How does a small helical protein hold on to a surface where greasy and charged side chains sit side by side? The target is a 2-deoxyglucose-6-phosphatase from Marinifilaceae. Its site offers nonpolar helix residues such as L169, I173, L176 and I198, a loop carrying Y140, P143, H144 and P145, and charges such as K46, D153 and K195. A binder has to cover hydrocarbon without stranding polar groups away from water.

Target sequence: MIKAVIFDMDGLLINSEPFWQESEAKVFNSLGLDVNKKMFEQFMGKRIDEVVEGMYKMTPWNHVSKEKVAEDIVENVIRLVLEQGECLAGVTKTLKDLKKASFKIGLASSSRMKIISAVLDKLQLREYFEVIHSAEFEKYGKPHPQVFISTADMLGIHPSECVVFEDSLNGVISALAAGMKCIAVPEKNAFNRNKFIISNKVLDSLNDFEIVQFTNL

Starting binder, a 92-residue minibinder: SDDDDDDIDDEEYVELIKEIIKVVRKAIPQLREDDSDDDSDSDSDNNRRTRRQLRKELRRALRQLKRFIKKSDDHILRALIEFLKRFLEELE

Structure prediction before any mutation:
Amino acid sequence: MIKAVIFDMDGLLINSEPFWQESEAKVFNSLGLDVNKKMFEQFMGKRIDEVVEGMYKMTPWNHVSKEKVAEDIVENVIRLVLEQGECLAGVTKTLKDLKKASFKIGLASSSRMKIISAVLDKLQLREYFEVIHSAEFEKYGKPHPQVFISTADMLGIHPSECVVFEDSLNGVISALAAGMKCIAVPEKNAFNRNKFIISNKVLDSLNDFEIVQFTNL
Amino acid sequence: SDDDDDDIDDEEYVELIKEIIKVVRKAIPQLREDDSDDDSDSDSDNNRRTRRQLRKELRRALRQLKRFIKKSDDHILRALIEFLKRFLEELE
């Protein structure tokens, strides 16, 4: 019986991937690195420290620390969130419906807490989440299941009683490895959309979500 | 991508991922037992045998994944390889 719902953030609550891509391109291009669409696909769902480490290993640079590069990207993402951030369709209705039905609601994100705070403040969604957790506090990010396990522990709910909403394949794998059910809401044109059949359910949008769907997971 | 191996169906890809998920789910309690602990040595012997068996299963899964990626290279599968390597280190 489902008692808790855990949301990813990027690509699920907010269409933030363009902000990440713009920010990553800007900072990496300033280092003389040419970032293409295939590289952005590799970055999806990863923590920014993992992205920067991966880029550094492929093409080392000399004039700025990896930590400063990550910080610059994060600062640019926050600026874009505050300027342009909007809820994805169905987000507010889904959260209201879940809260009215007395589900515990958590957030588990690969993004740093400062980005999470900016998003939740911009979208005015903070009050829906009993637990807000960032993978930056975990040893490993998705697809390692720990971010979801830790979030469920903080909610006081067993993983088998949790449903995760995710938009990324790494996140779906993470949730399933945590012993949770997963409803995937991938971007319509996602390059790996056909792989999301590993999920308990796939939706085109949170507009298509109804609580009765938990019965069939 | 270009080859006959990309036409190896989504069922094979999905089954590989499901098997990996199963092994990881079995192994997670072993990591949490280490963190909980209570230093009973009798539990330690059973935990070592279970952990060794799970490491064998994870290494088998990792080998299967490395063979599969040669035929159908995918950055999700590459991320899983890195995840399993790190997960094996945690079981050490």
């Amino acid at each position: 019986m489902i008692k808790a719902v855990i949301f990813d953030m990027d690509g699920l609550l907010i269409n933030s991937e363009p902000f990440w891509q713009e920010s990553e391109a800007k900072v990496f291009n300033s280092l003389g690195l040419d970032v293409n669409k295939k590289m952005f696909e590799q970055f999806m769902g990863k923590r920014i420290d993992e992205v920067v480490e991966g880029m550094y290993k492929m093409t080392p640079w000399n004039h700025v620390s990896k930590e400063k590069v990550a910080e610059d990207i994060v600062e640019n993402v926050i600026r874009l969130v505050l300027e342009q951030g909007e809820c994805l369709a169905g987000v507010t209705k889904t959260l209201k419906d879940l809260k009215k039905a007395s589900f515990k609601i958590g957030l588990a994100s690969s993004s740093r807490m400062k980005i999470i705070s900016a998003v939740l403040d911009k979208l005015q969604l903070r009050e829906y989440f009993e637990v807000i957790h960032s993978a930056e506090f975990e040893k490993y990010g998705k697809p390692h299941p720990q971010v979801f396990i830790s979030t469920a522990d903080m909610l006081g709910i067993h993983p088998s009683e949790c449903v995760v909403f995710e938009d990324s394949l790494n996140g779906v794998i993470s949730a399933l490895a945590a012993g949770m059910k997963c409803i995937a809401v991938p971007e319509k044109n996602a390059f790996n959309r056909n792989k999301f059949i590993i999920s308990n359910k796939v939706l085109d949008s949170l507009n298509d979500f109804e609580i009765v769907q938990f019965t069939n997971l | 991508s270009d080859d006959d191996d990309d036409d190896i169906d989504d069922e094979e890809y999905v089954e590989l991922i499901k098997e990996i998920i199963k092994v990881v789910r079995k192994a997670i309690p072993q990591l949490r037992e280490d963190d909980s602990d209570d230093d009973s040595d009798s539990d330690s012997d059973n935990n070592r045998r279970t952990r060794r068996q799970l490491r064998k299963e994870l290494r088998r899964a990792l080998r299967q994944l490395k063979r599969f990626i040669k035929k159908s290279d995918d950055h999700i599968l590459r991320a899983l390889i890195e995840f399993l390597k790190r997960f094996l280190e945690e079981l050490e």

The binder meets the site mainly through helices 1 and 3. All structures and outcomes here come from computation, with no assay behind them. Each design is compared with the working design, the best so far, and every mutation is in the binder.

## Design 1

With Y13H, V24I and R32Q, the modelled interaction gets much weaker. In helix 1, H13 still lies against target K195 and adds a hydrogen bond, while I24 keeps the contact with target A177. The clearest loss is in a loop, where neutral Q32 gives up the salt bridge to target D153 and only grazes target I149. That may be the cost, though the mutations are not separated. New salt bridges from binder D73 and D74 do not compensate.

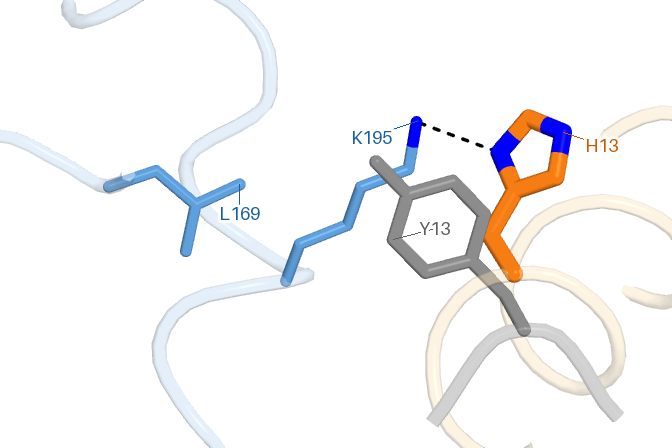
Y13H near target L169 and K195, with the old side chain gray, the new one orange and target residues blue. Throughout, dashed lines are the polar contacts of just the one model drawn; the description keeps to bonds found in a majority of the models.

## Design 2

I76M, F83P and R86A, all in helix 3, are predicted to diminish binding. I76 rests on target L169, whereas M76 merely brushes target N192. Of the target's P143, H144 and P145, which F83 covers, P83 retains only P143, and proline may also distort the helix. A86 still meets target Y140 but cannot form the salt bridge to target E50.

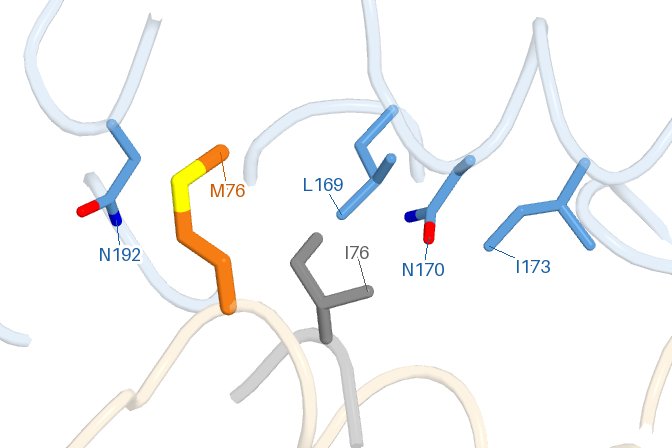
I76M with target L169, N170, I173 and N192.

## Design 3

Predicted affinity is far lower with D10E and V24R. The binder has no reliable placement, so its new contacts cannot be read. Glutamate lengthens a side chain that already reaches target N194 and K195, and arginine puts a large charged group where valine meets target A177. Either could spoil the fit.

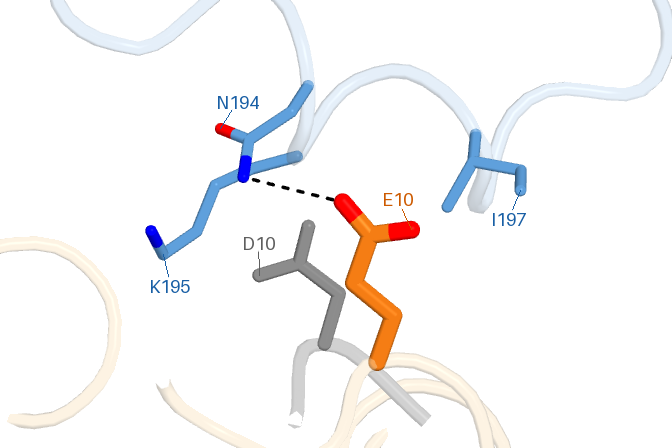
D10E with target N194, K195 and I197.

## Design 4

R78Y and F83G are predicted to diminish binding sharply. Position 78 has no lasting target contact with either side chain. Glycine at 83 loses the packing on target P143, H144 and P145, and its flexibility may loosen helix 3. That is the more visible explanation, but an indirect effect of Y78 remains possible.

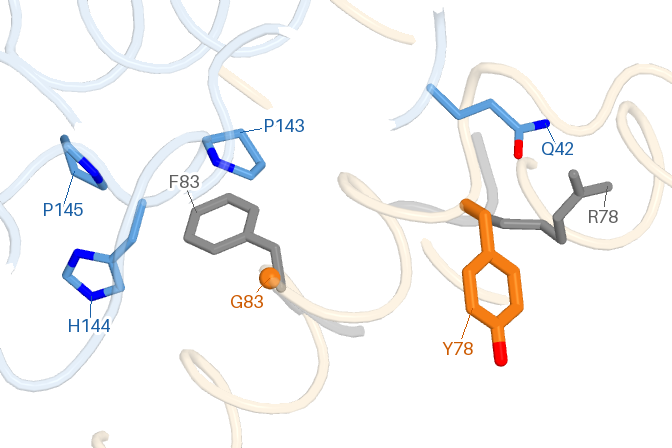
F83G and R78Y with target Q42, P143, H144 and P145.

## Design 5

After I21F, I28F and L80Y, the modelled interaction is much weaker, and the complex has no dependable arrangement. The original aliphatic side chains cover the target's nonpolar patch: I21 on I173 and L176, I28 on I149, and L80 on I173. Rigid rings at all these positions probably take more room than the interface allows.

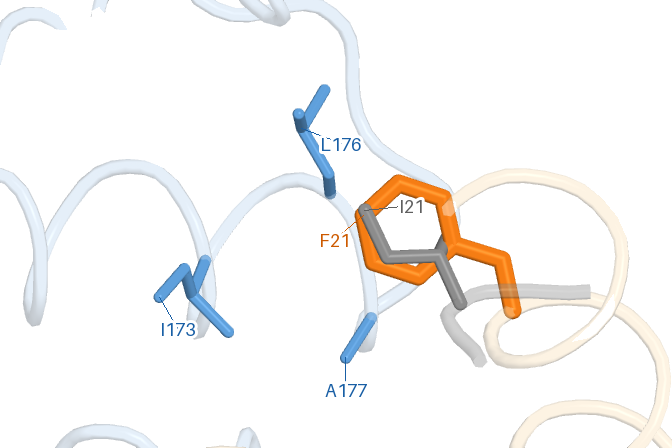
I21F with target I173, L176 and A177.

## Design 6

Y13R, V14L and I76V give a far lower predicted affinity. The binder's position becomes uncertain, leaving only the old contacts to reason from. Arginine brings positive charge toward target K195, leucine changes the shape presented to target I197 and I198, and valine shortens the reach to target L169.

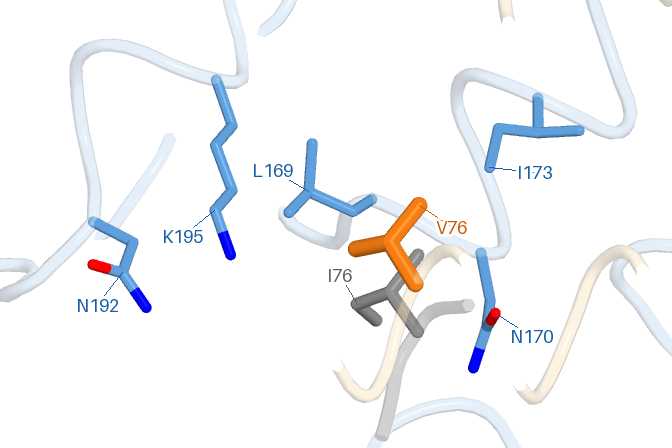
I76V with target L169, N170, I173, N192 and K195.

## Design 7

The modelled interaction gets weaker with D10Y and F87E. Y10 keeps a hydrogen bond to target N194 but loses the salt bridge to target K195. In helix 3, E87 makes only glancing contact with target H144, where the phenyl ring had packed. The interface also shifts: binder I28 moves from target I149 to H144, and binder R32 lets go of target D153.

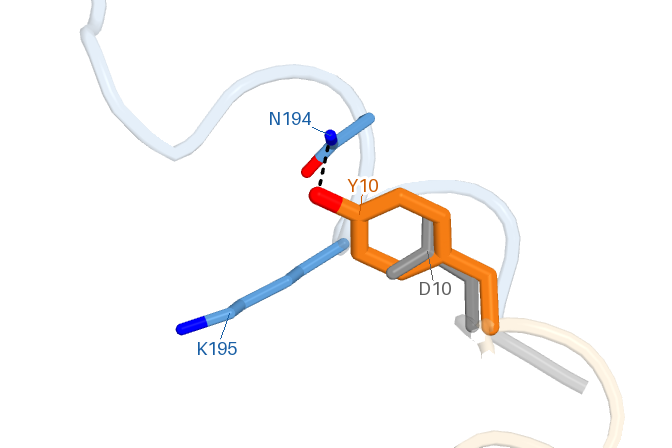
D10Y with target N194 and K195.

## Design 8

Together, V14L and E90A are predicted to diminish binding greatly. L14 preserves the packing on target I197 and I198 and extends it to K195. A90 loses both the packing on target Y140 and the hydrogen bond to target H144, and binder R86 parts from target E50. The end of helix 3 may have lost its hold, although crowding by L14 cannot be excluded.

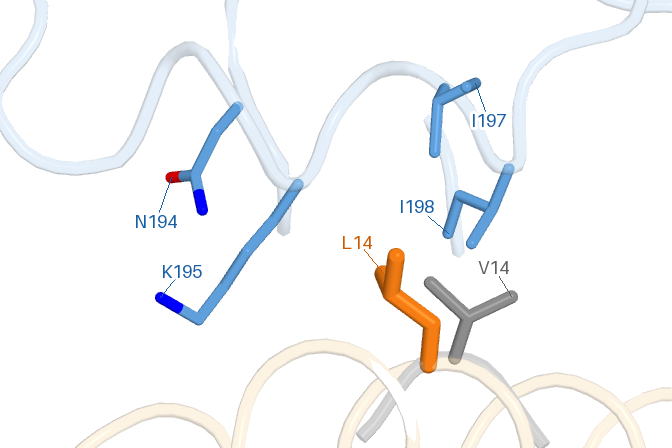
V14L with target N194, K195, I197 and I198.

## Design 9

V24A, H75P and A79S leave predicted affinity about the same. A24 nearly loses touch with target A177. At the start of helix 3, where proline is more easily accommodated, P75 keeps target Q42 and adds K38. S79 forms a hydrogen bond to target N170, which alanine hardly reached. Gains and losses may cancel, and the starting sequence remains the working design.

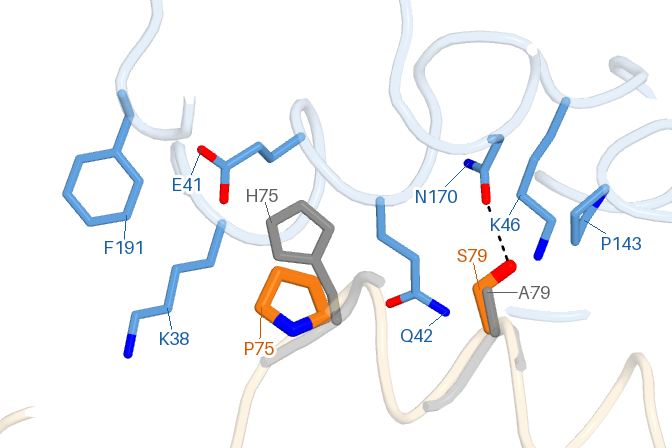
H75P and A79S with target K38, E41, Q42, K46, P143, N170 and F191.

## Design 10

With D10E and I17F, predicted affinity is much lower, and no trustworthy binding geometry emerges. I17 sits on target I173, where a phenyl ring may be too bulky. D10E also appears in design 3, with the same result, so the longer acid is suspect, though it is never tested alone.

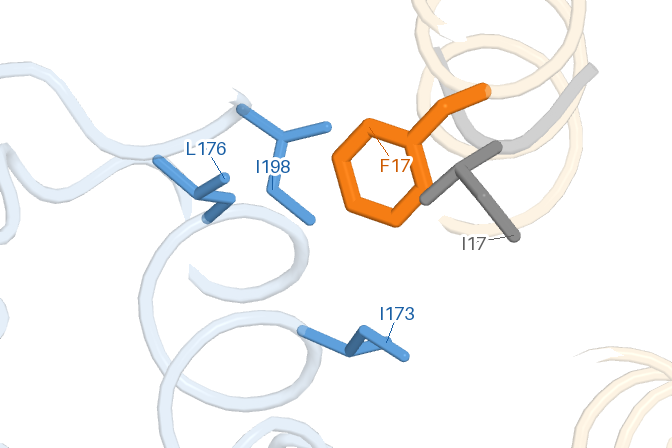
I17F with target I173, L176 and I198.

## Design 11

The modelled interaction is essentially unchanged by V24I and F83S. S83 only skims target P143 and H144, but I24 now reaches target P145 as well as A177, perhaps replacing some of the lost packing. A ring at 83 is therefore dispensable in this setting, which suggests that backbone effects or the accompanying mutations contribute in designs 2 and 4. Neither mutation is kept.

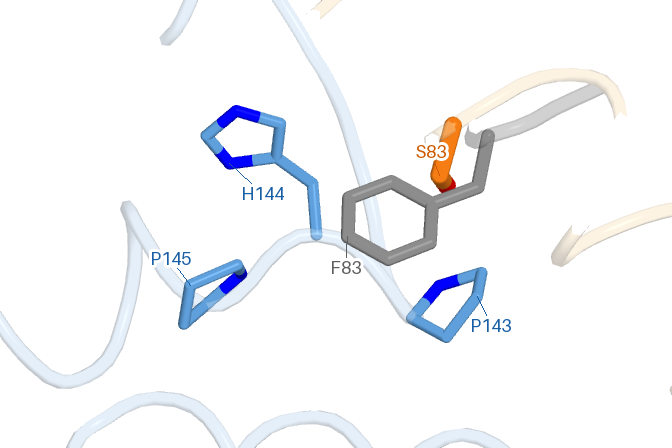
F83S with target P143, H144 and P145.

## Design 12

D74S and E90M make the modelled interaction far weaker. The binder no longer settles into a credible position. D74, in a loop, had only a faint contact with target K195, while E90 packed on target Y140 and hydrogen-bonded to H144. Methionine lacks that polar tip, but removing the aspartate could also disturb the entry to helix 3.

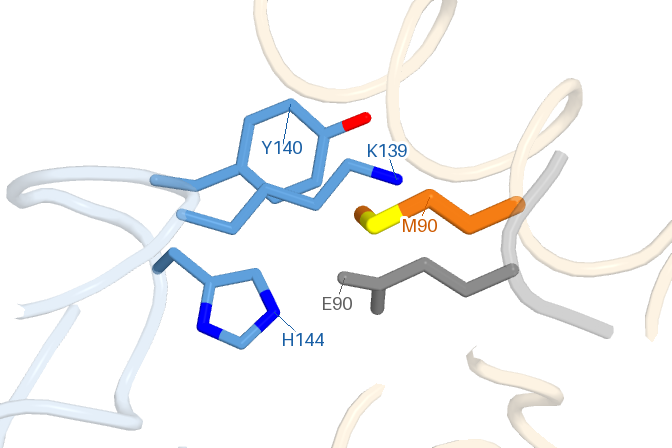
E90M with target K139, Y140 and H144.

## Design 13

A79D and E90Q are predicted to boost binding. Where alanine made little contact, D79 forms a salt bridge with target K46 and a hydrogen bond to target N170. Serine reached N170 in design 9 but had no charge to offer the lysine. Q90 retains the packing on target Y140 and the hydrogen bond to H144, and now packs on H144 too.

The salt bridge from binder R86 to target E50 disappears, so it is evidently not essential. The new charge pair is a plausible source of the gain, but the mutations share the credit, and both enter the working design.

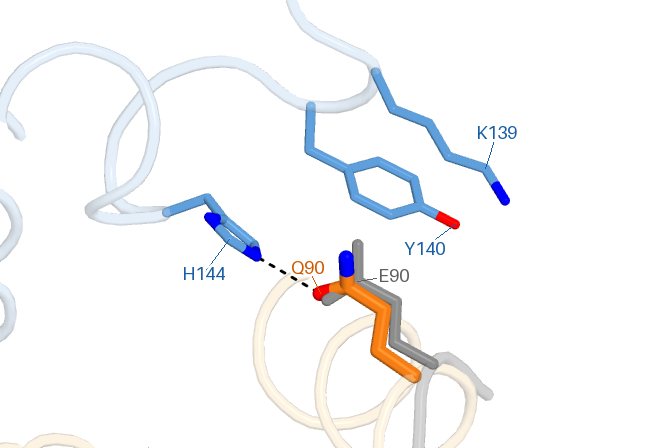
E90Q with target K139, Y140 and H144.

## Design 14

Predicted affinity is higher with F83L, L84S and R86V. L83 covers target P143 and H144, giving up P145, and V86 maintains the contact with target Y140. Position 84 stays clear of the target before and after.

Nearby binder residues gain packing: V24 on target P145, D79 on P143 and F87 on H144. The smaller side chains may let the binder nestle closer to this loop, even though Q90 loses its hydrogen bond to target H144. All three mutations are carried forward.

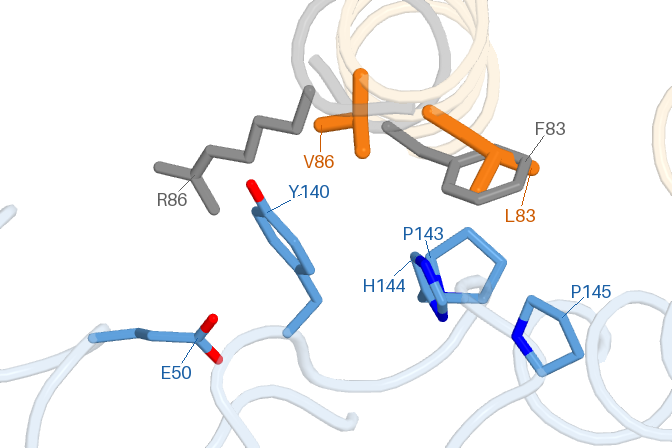
F83L and R86V with target E50, Y140, P143, H144 and P145.

## Design 15

The modelled interaction weakens greatly with I21W and Q90M. W21 lies on target L176 and A177, losing the contact that isoleucine had with I173. Position 90 is only marginally engaged, grazing target Y140 before and H144 after. As in design 5, a ring at 21 seems a poor fit, although methionine at 90 also accompanies a large loss in design 12.

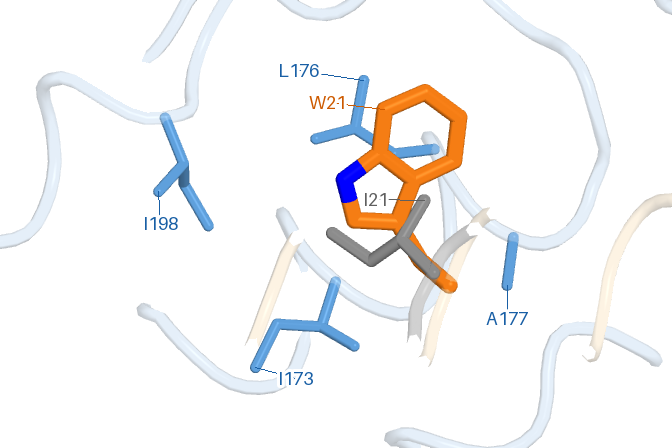
I21W with target I173, L176, A177 and I198.

## Design 16

Y13F, K18R and R25Q, all in helix 1, leave predicted binding much as it was. F13 packs on target K195 without needing the hydroxyl. R18 stays on target I198 and hydrogen-bonds to the backbone of I197. Q25 keeps target A177 and trades G179 for a hydrogen bond to the backbone of L176. Binder V14, however, loses target I198. The new hydrogen bonds bring no net gain, perhaps because they replace bonds to water, and the working design stands.

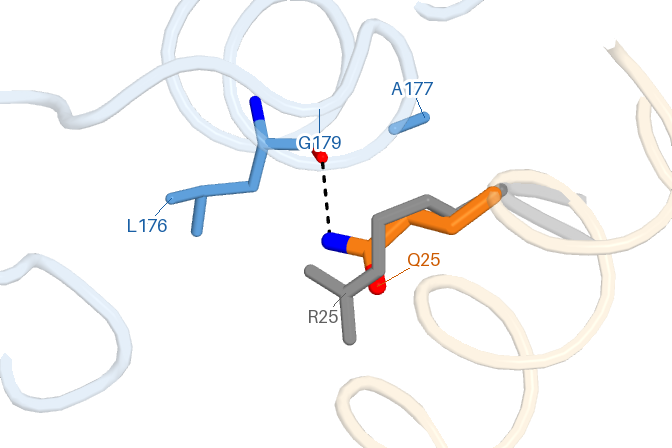
R25Q with target L176, A177 and G179.

## What the target wants

The best binder is design 14, which adds A79D, F83L, L84S, R86V and E90Q to the start. Its predicted affinity is far higher than that of the starting design, and its interface is modelled with confidence.

Final binder: SDDDDDDIDDEEYVELIKEIIKVVRKAIPQLREDDSDDDSDSDSDNNRRTRRQLRKELRRALRQLKRFIKKSDDHILRDLIELSKVFLEQLE

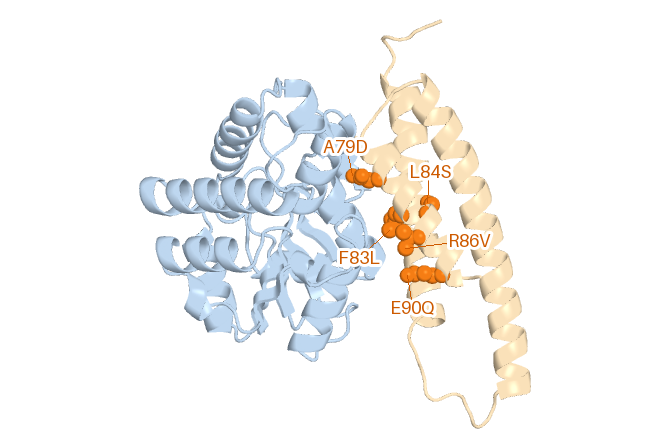
The final complex, with the target pale blue, the binder pale orange and side chains that differ from the start as orange spheres.

The predictions favor an aliphatic core: binder I17, I21 and L80 on target I173, V14 on I197 and I198, I28 on P145 and I149, and I76 on L169. At the target's Y140 to P145 loop, they favor compact nonpolar residues at binder positions 24, 83 and 86, with phenylalanine retained at 87.

Around that core, the favored charges meet opposite charges: binder D10 with target K195 and its neighbor N194, R32 with D153, and D79 with K46 and the polar N170. Tyrosine or phenylalanine suits binder position 13 against target K195. Glutamine is favored at 90, though its final contacts are too faint to explain why.

The predictions argue against aromatic bulk at 17, 21, 28 and 80, proline or glycine at 83, arginine at 24, alanine or methionine at 90, and replacing D10 or R32. Because every mutation is tested in combination, these preferences are inferences about each position.